Mutations at the interface of a nanobody with a Xanthomonas oxidoreductase

A lone cysteine, set in a β-strand beside a charged helix and loop, marks this site on the SDR family NAD(P)-dependent oxidoreductase from Xanthomonas. All structures and changes in binding described here are computed predictions, and none has been measured.

Target sequence: MSGMLAPEVLVLGGSGTVGQGVVQALLEAGSPVLAVARDRARLTALRDRHRDEPALDVLCGSVGTDAAAAALVAEIAQRPRPLAAVVAALGSPLRPGRLLER

Starting nanobody (VHH): QVQLVESGGGLVQPGGSLRLSCAASGSISDINVMGWYRQAPGKQRELVAHISRRGKAEYADSVKGRFTISRDNAKNTVYLQMNSLKPEDTAVYYCNEKRYDLSDTSPSGSLYKTSWGQGTQVTVSS

Predicted complex (target, then binder):
């Protein structure tokens, strides 16, 4: 049996207010984390806050368009860790049209 | 840029020990993770162990309890102590440094850059 890396949890919006808490809780529970957000400065701050965590990675990206989502999927597919889960911690306000489309 | 120089590989019998070293030079970031990957013929490169600058480590399950990663920040050097070696540990071992580049303004992709060593062969054979 070869050495497989532990699966990671993907946190969309991981540098936002809710997402930061999710990232911290997952790391404290021993889960590797890939935090994804659009704001590079906030991701850098997140990474710096957890500078002692080798199992935290950050990735600048989004799911706001089909092209952005496809690029994100391609980046994730090249990573050595399988995904255990995806958590969406996106802070967008709810809008009636978007809810109906979902 | 970061340059990585590995040493310490070799031929050893099962149950034996080796210690790998990797010295880093160049633009060393305050936020980096250093570690070791290995690649056996015909297999994908896999993480063996890595360690943050403040010393928190993660190990692949297959090496836990047998391998110990450590680093000396004053020398910018990471070490892998490999005990109780098995034939399945035979591989080229590559040093890796992942550093976070705060000046990169790319709108997508990783916030870090990666450097790799040239590799050192470890062979465990009876």
């Amino acid at each position: 049996m070869s050495g497989m890396l532990a699966p990671e949890v993907l946190v969309l919006g991981g540098s936002g207010t809710v997402g930061q808490g999710v990232v911290q809780a997952l790391l404290e529970a021993g889960s590797p984390v890939l935090a994804v957000a659009r704001d590079r400065a906030r991701l850098t701050a997140l990474r710096d806050r957890h500078r002692d965590e080798p199992a935290l990675d950050v990735l600048c990206g989004s799911v706001g368009t089909d092209a952005a989502a496809a690029a994100l999927v391609a980046e994730i597919a090249q990573r050595p860790r399988p995904l255990a889960a995806v958590v969406a911690a996106l802070g967008s306000p709810l809008r009636p049209g978007r809810l109906l489309e979902r | 840029q970061v340059q990585l120089v590995e040493s310490g590989g070799g031929l050893v019998q099962p149950g034996g020990s080796l210690r790998l070293s990797c010295a880093a030079s160049g633009s060393i970031s305050d936020i980096n993770v250093m570690g070791w990957y290995r690649q056996a013929p015909g297999k994908q490169r896999e993480l063996v162990a890595h360690i943050s600058r403040r010393g928190k480590a993660e190990y692949a399950d297959s090496v836990k309890g047998r391998f110990t990663i450590s680093r000396d920040n004053a020398k910018n050097t990471v070490y892998l102590q490999m005990n109780s070696l098995k034939p399945e540990d035979t591989a080229v071992y590559y040093c890796n440094e992942k550093r976070y580049d705060l000046s990169d303004t790319s709108p997508s992709g990783s916030l870090y850059k990666t450097s790799w060593g040239q590799g050192t062969q470890v062979t465990v054979s009876s």

Residues are numbered sequentially along each chain, without an antibody numbering scheme. In the starting model, the binder's CDR1 and CDR2 loops meet the target between Asp48 and Pro54, while CDR3 spans the helix bearing Arg40 and Arg47 and the strand bearing Cys60. Each round mutates the parent sequence, meaning the best design so far.

1. Under Tyr100→Leu in CDR3, predicted binding to the target is essentially unaffected. The tyrosine hydrogen-bonds to target Arg47 and Asp57, whereas leucine only rests against Thr44 and Arg47. Binder Tyr112 gains contact with target Arg47 and Val58, which may offset losses here and at binder Ile31 and Leu102. The parent sequence is kept.

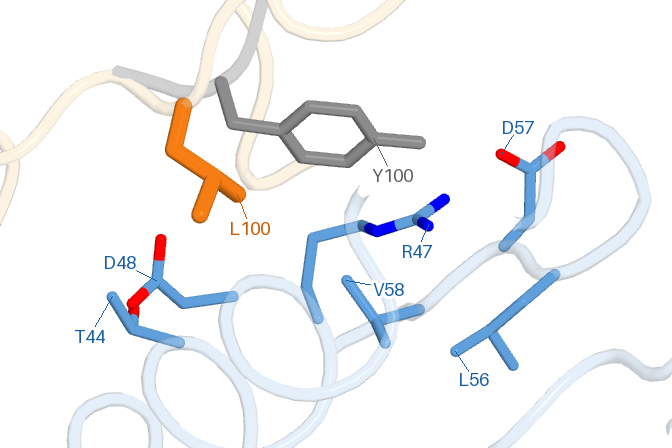
Tyr100→Leu, with the old side chain in gray, the new one in orange, and target residues including Thr44, Arg47 and Asp57 in blue. Here and below, any dashes link polar atoms that lie close in one sampled model; the description keeps to bonds found in a majority of the models.

2. For the binder carrying Ser108→Ile in CDR3, the modelled association is on par with that of the parent sequence. Serine only grazes target Arg40 and Cys60, and isoleucine finds no lasting partner, so its added hydrophobic surface apparently goes unused. The mutation is dropped.

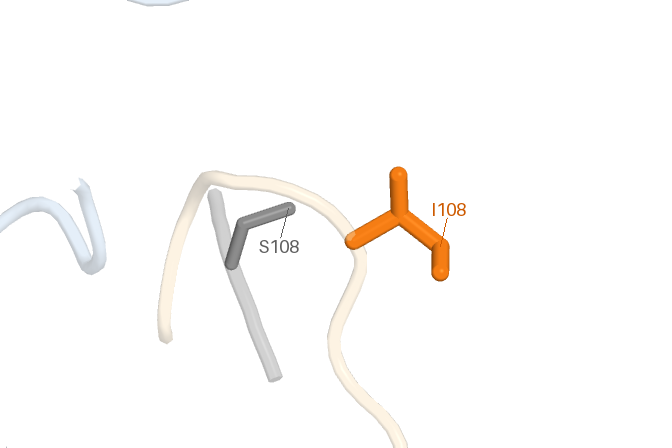
Ser108→Ile, with the old binder laid onto the new pose and no target residue near enough to be drawn.

3. The Leu111→Phe variant is set against the parent sequence, and its computed binding is found to be indistinguishable. This CDR3 leucine lies between the target helix (Arg40, Leu43, Thr44) and strand (Val58, Leu59, Cys60). Phenylalanine reaches all of these except Thr44, suggesting that this largely nonpolar patch accepts a ring without rewarding it. Leucine stays.

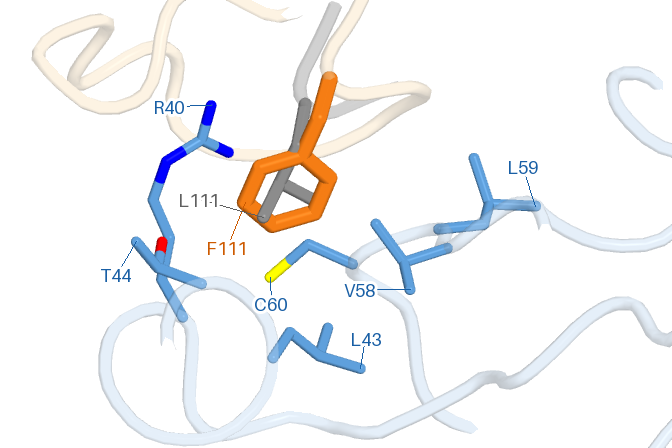
Leu111→Phe among target Arg40, Leu43, Thr44, Val58, Leu59 and Cys60.

4. Under Ser52→Asn in CDR2 and Tyr112→Asn in CDR3, predicted binding is worse. In the parent sequence, Ser52 hydrogen-bonds to target Asp52, including its backbone, and Tyr112 lies at the fringe of target Asp57 and Arg79. The variant cannot be placed reliably on the target, so its contacts are unknown, and neither mutation can be blamed alone. Both are discarded.

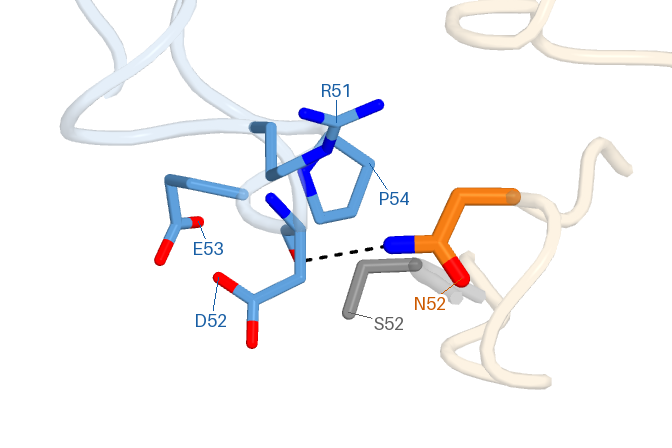
Ser52→Asn beside target Arg51, Asp52, Glu53 and Pro54.

5. For the binder carrying Val33→Asp in CDR1 and Arg54→Lys in CDR2, association is predicted to be disfavored relative to the parent sequence. The original residues touch target Pro54 and Asp52, respectively, and the variant has no dependable bound model. A carboxylate against the nonpolar proline ring could be costly, although this round cannot separate the mutations. Neither is kept.

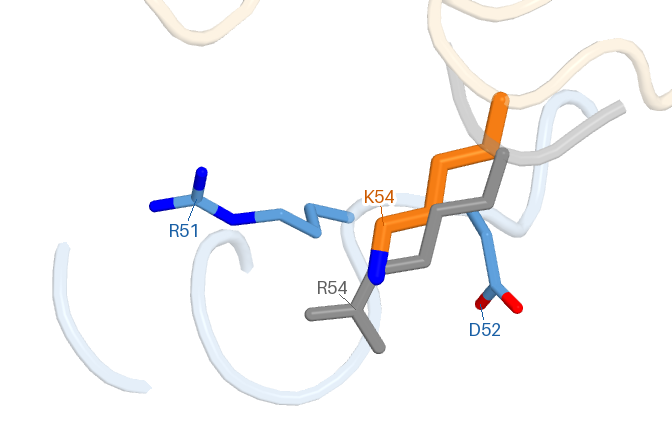
Arg54→Lys in the double mutant, with target Arg51 and Asp52.

6. When Arg54→Lys alone is set against the parent sequence, predicted binding is about the same. Lysine lies against target Asp52 as arginine does and preserves the positive charge. This points to Val33→Asp, alone or in combination, as the liability in round 5. The parent sequence is unchanged.

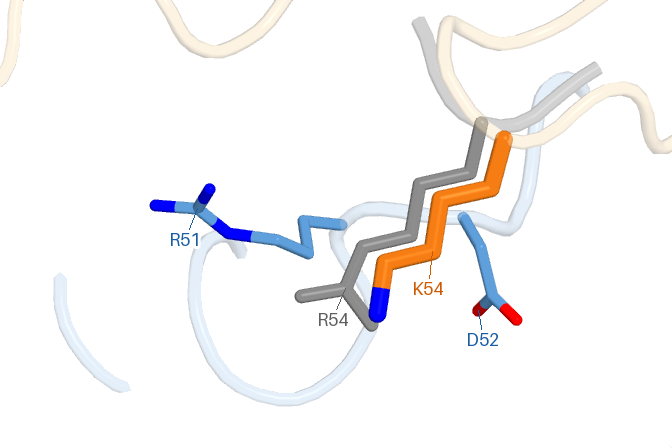
Arg54→Lys beside target Arg51 and Asp52.

7. Under Leu111→Ile in CDR3, computed binding is essentially unaffected. The β-branched isomer holds on to target Arg40, Leu43 and Val58 but gives up Thr44, Leu59 and Cys60. Together with round 3, this suggests that covering the core of the patch matters more than the exact shape of the side chain. Leucine is again retained.

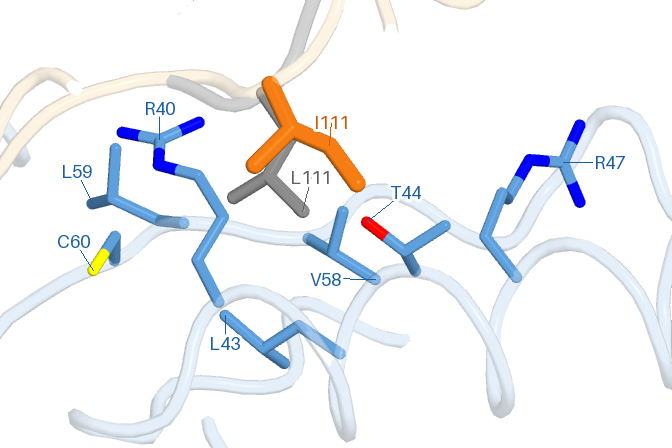
Leu111→Ile with target residues including Arg40, Leu43 and Val58.

8. For the binder carrying Ser52→Arg in CDR2, the modelled association is strongly disfavored relative to the parent sequence. The small serine sits close against target Asp52, and with arginine no trustworthy arrangement emerges. A long side chain probably lacks room beside this loop, even though its charge complements the nearby acids. The mutation is rejected.

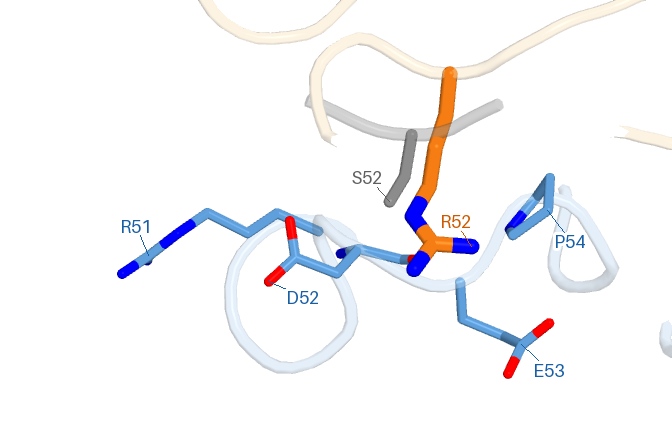
Ser52→Arg beside target Arg51, Asp52, Glu53 and Pro54.

9. The variant with Ile31→Glu in CDR1 and Ser52→Leu in CDR2 is set against the parent sequence, and its predicted binding is found to be inferior. Binder Ile31 normally contacts target Asp48 and Arg51, but the variant's placement is too uncertain to assign contacts. Glutamate might be repelled by Asp48, or leucine might crowd the target loop where serine fits. Neither is carried forward.

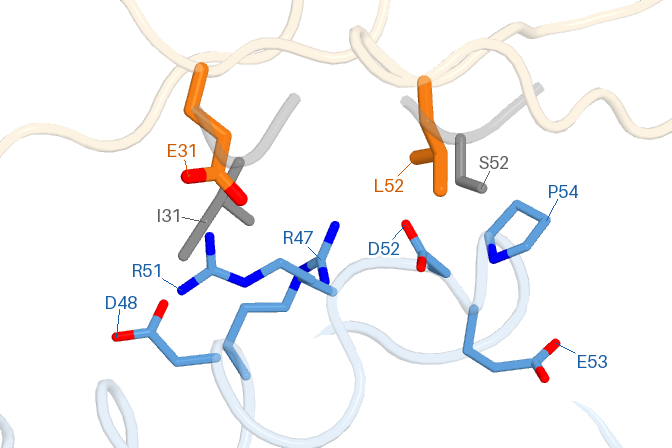
Ser52→Leu and Ile31→Glu with target residues including Asp48, Arg51 and Asp52.

10. Under Arg54→Glu in CDR2, predicted binding is better. Glutamate keeps the contact with target Asp52 and adds a salt bridge to target Arg51, which also gains a hydrogen bond from the backbone of binder Asp30. Binder Ser52 loses a hydrogen bond to target Asp52. Since arginine and lysine perform alike here, the gain plausibly comes from offering Arg51 an opposite charge. This variant becomes the parent sequence.

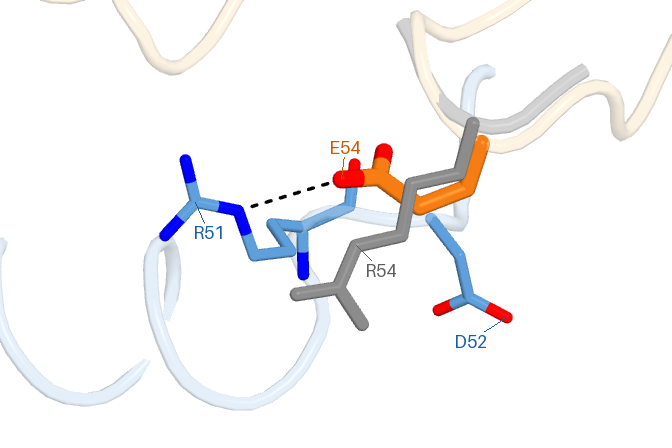
Arg54→Glu beside target Arg51 and Asp52.

11. For the binder carrying Gly109→Met in CDR3, the computed association is favored over that of the parent sequence. The main-chain hydrogen bond to target Cys60 persists, and the new side chain extends to Ala71, Leu72 and Glu75 on a target helix. Flexible, nonpolar methionine appears to cover surface that glycine cannot reach, without disturbing the backbone pairing. Met109 is carried forward with Glu54.

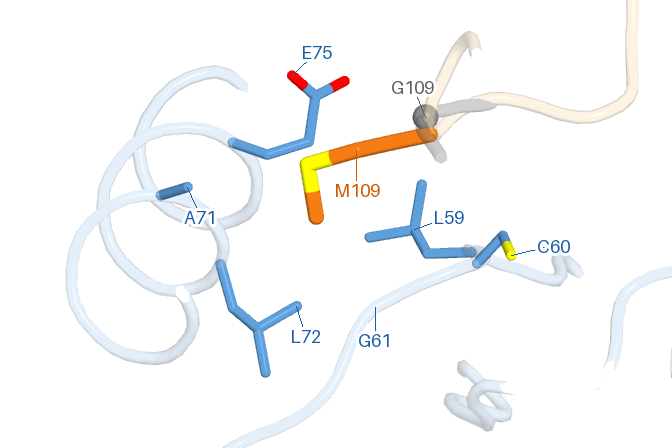
Gly109→Met with target residues including Cys60, Ala71, Leu72 and Glu75.

12. The variant with Ile31→Trp in CDR1 and Ser52→Val in CDR2 is set against the parent sequence, and its modelled binding is found to be superior. Tryptophan trades isoleucine's contact with target Asp48 for Arg47, stays against Arg51 and hydrogen-bonds to the Arg51 backbone. An indole generally suits arginine, offering a broad, electron-rich face. Valine forfeits serine's hydrogen bond to the target Asp52 backbone but reaches target Pro54, which binder Val33 releases. Credit cannot be divided from this round alone, and both mutations join the parent sequence.

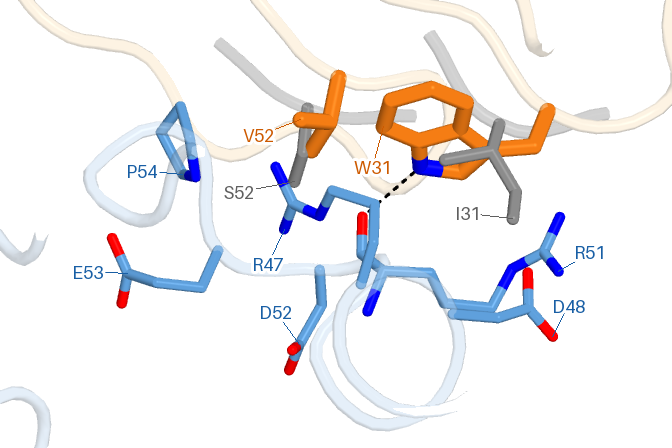
Ile31→Trp and Ser52→Val with target residues including Arg47, Arg51, Asp52 and Pro54.

13. Under Tyr112→Asn in CDR3, predicted binding is far worse. In the current parent sequence, the tyrosine leans on target Arg47 and hydrogen-bonds to Asp57. Asparagine preserves a bond to Asp57 but loses Arg47, and binder Tyr100 loses its bond to the target Asp48 backbone. The ring therefore seems to provide support that a polar group alone cannot. Tyrosine stays.

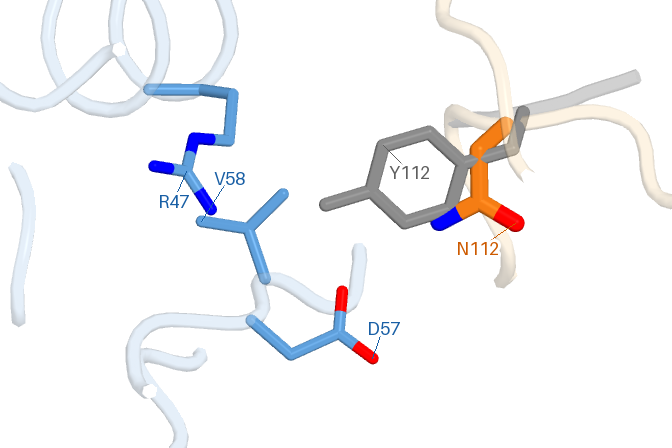
Tyr112→Asn beside target Arg47, Asp57 and Val58.

14. For the binder carrying the CDR1 reversion Trp31→Ile, association is predicted to be strongly disfavored relative to the parent sequence. Isoleucine returns to target Asp48 and Arg51, without the Arg47 contact or the bond to the Arg51 backbone. Hydrogen bonds regained by binder Tyr100 and Ser106 evidently do not compensate. Because binder Val52 is still present, this isolates a large contribution from tryptophan, which is retained.

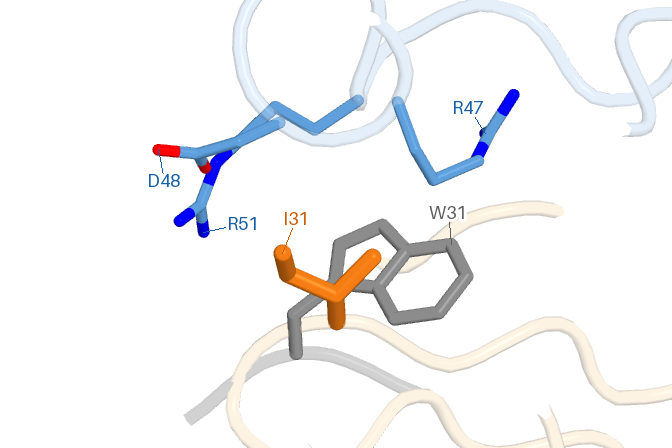
Trp31→Ile beside target Arg47, Asp48 and Arg51.

15. The Glu54→Tyr variant is set against the parent sequence, and its computed binding is found to be markedly inferior. At this CDR2 position, tyrosine merely brushes target Asp52. Target Arg51 loses both its salt bridge and its bond to the binder Asp30 backbone, supporting the view that negative charge is what counts here. Glutamate is kept.

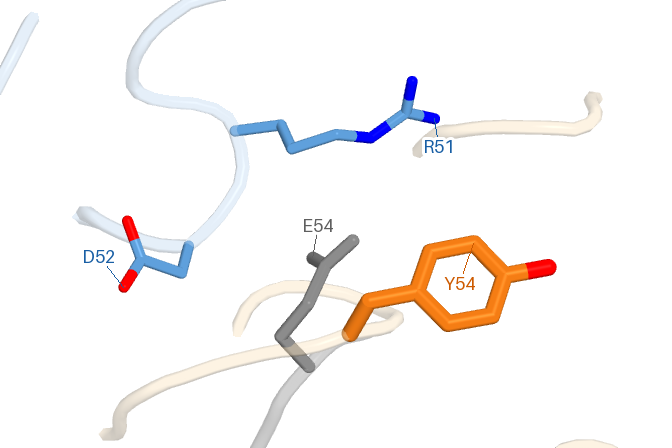
Glu54→Tyr beside target Arg51 and Asp52.

16. Under Val33→Ile in CDR1 and Val52→Ser in CDR2, predicted binding is little changed. Serine recovers its bond to the target Asp52 backbone, while the longer isoleucine picks up target Pro54 as binder positions 52 and 58 let go of it. The two residue pairs may be equivalent ways of covering this loop. The parent sequence stands.

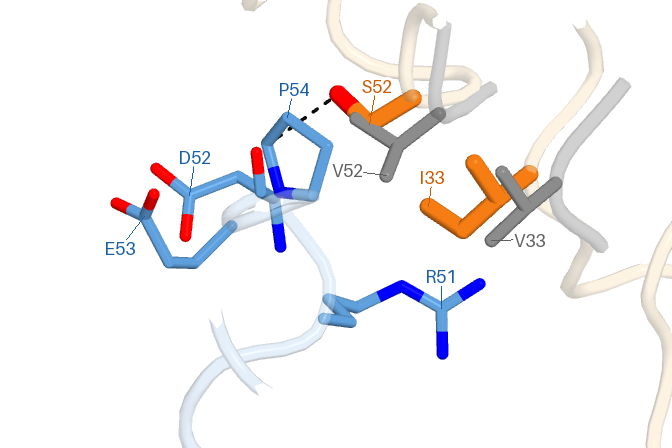
Val52→Ser and Val33→Ile with target Arg51, Asp52, Glu53 and Pro54.

17. For the binder carrying Asp101→Glu in CDR3, the modelled association is disfavored relative to the parent sequence. Either acid makes only marginal contact with target Arg40, and the one other difference is that binder Tyr112 gains target Val58. These contacts do not explain the decline. Aspartate is retained.

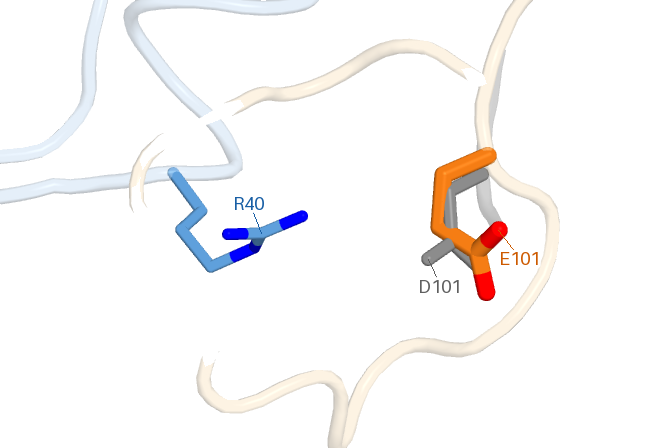
Asp101→Glu near target Arg40.

18. The variant with Trp31→Ile in CDR1 and Tyr112→Asn in CDR3 is set against the parent sequence, and its predicted binding is found to be far inferior. Both rings are removed from target Arg47, leaving isoleucine on target Asp48 and Arg51 and asparagine scarcely reaching Asp57. The result agrees with the single mutations in rounds 13 and 14, and neither change is adopted.

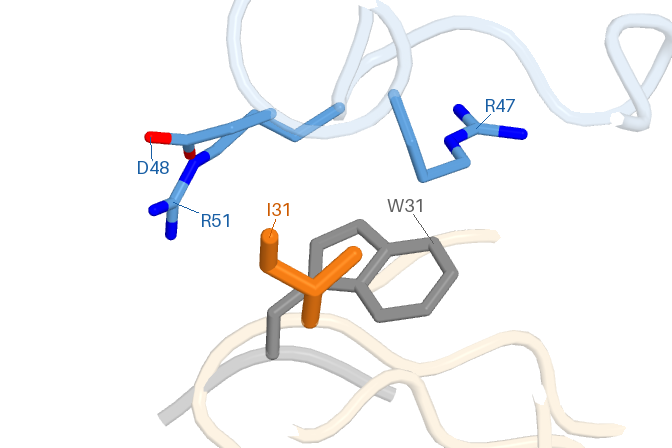
Trp31→Ile in the double mutant, with target Arg47, Asp48 and Arg51.

The best design overall is that of round 12, which carries Ile31→Trp, Ser52→Val, Arg54→Glu and Gly109→Met. It is predicted to bind far better than the starting nanobody, and its interface is modelled with moderate confidence.

Final sequence: QVQLVESGGGLVQPGGSLRLSCAASGSISDWNVMGWYRQAPGKQRELVAHIVREGKAEYADSVKGRFTISRDNAKNTVYLQMNSLKPEDTAVYYCNEKRYDLSDTSPSMSLYKTSWGQGTQVTVSS

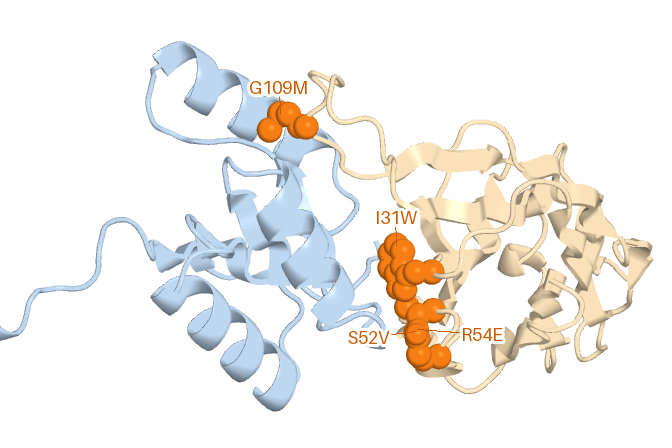
The final complex, with the target in pale blue, the binder in pale orange and the side chains that differ from the start as orange spheres.

The predictions favor a binder built around target Arg47 and Arg51. Tryptophan at binder position 31 meets both arginines, glutamate at 54 pairs with Arg51, and tyrosine at 112 links Arg47 to target Asp57. Along the target strand, they favor methionine at binder position 109, which keeps the backbone bond to Cys60 while reaching the adjacent helix. Binder position 111 covers target Leu43 and Val58 with a hydrophobic side chain, and leucine, isoleucine and phenylalanine serve about equally. Position 100 accepts leucine for tyrosine, at least in the starting design.

Beside the target loop from Asp52 to Pro54, the predictions favor a small residue at binder position 52, serine or valine, with a nonpolar neighbor at 33. They argue against arginine at 52, a basic residue or tyrosine at 54, isoleucine in place of Trp31, asparagine at 112 and glutamate at 101. Asparagine or leucine at 52 and acids at 31 or 33 also look best avoided, although that evidence comes only from paired mutations.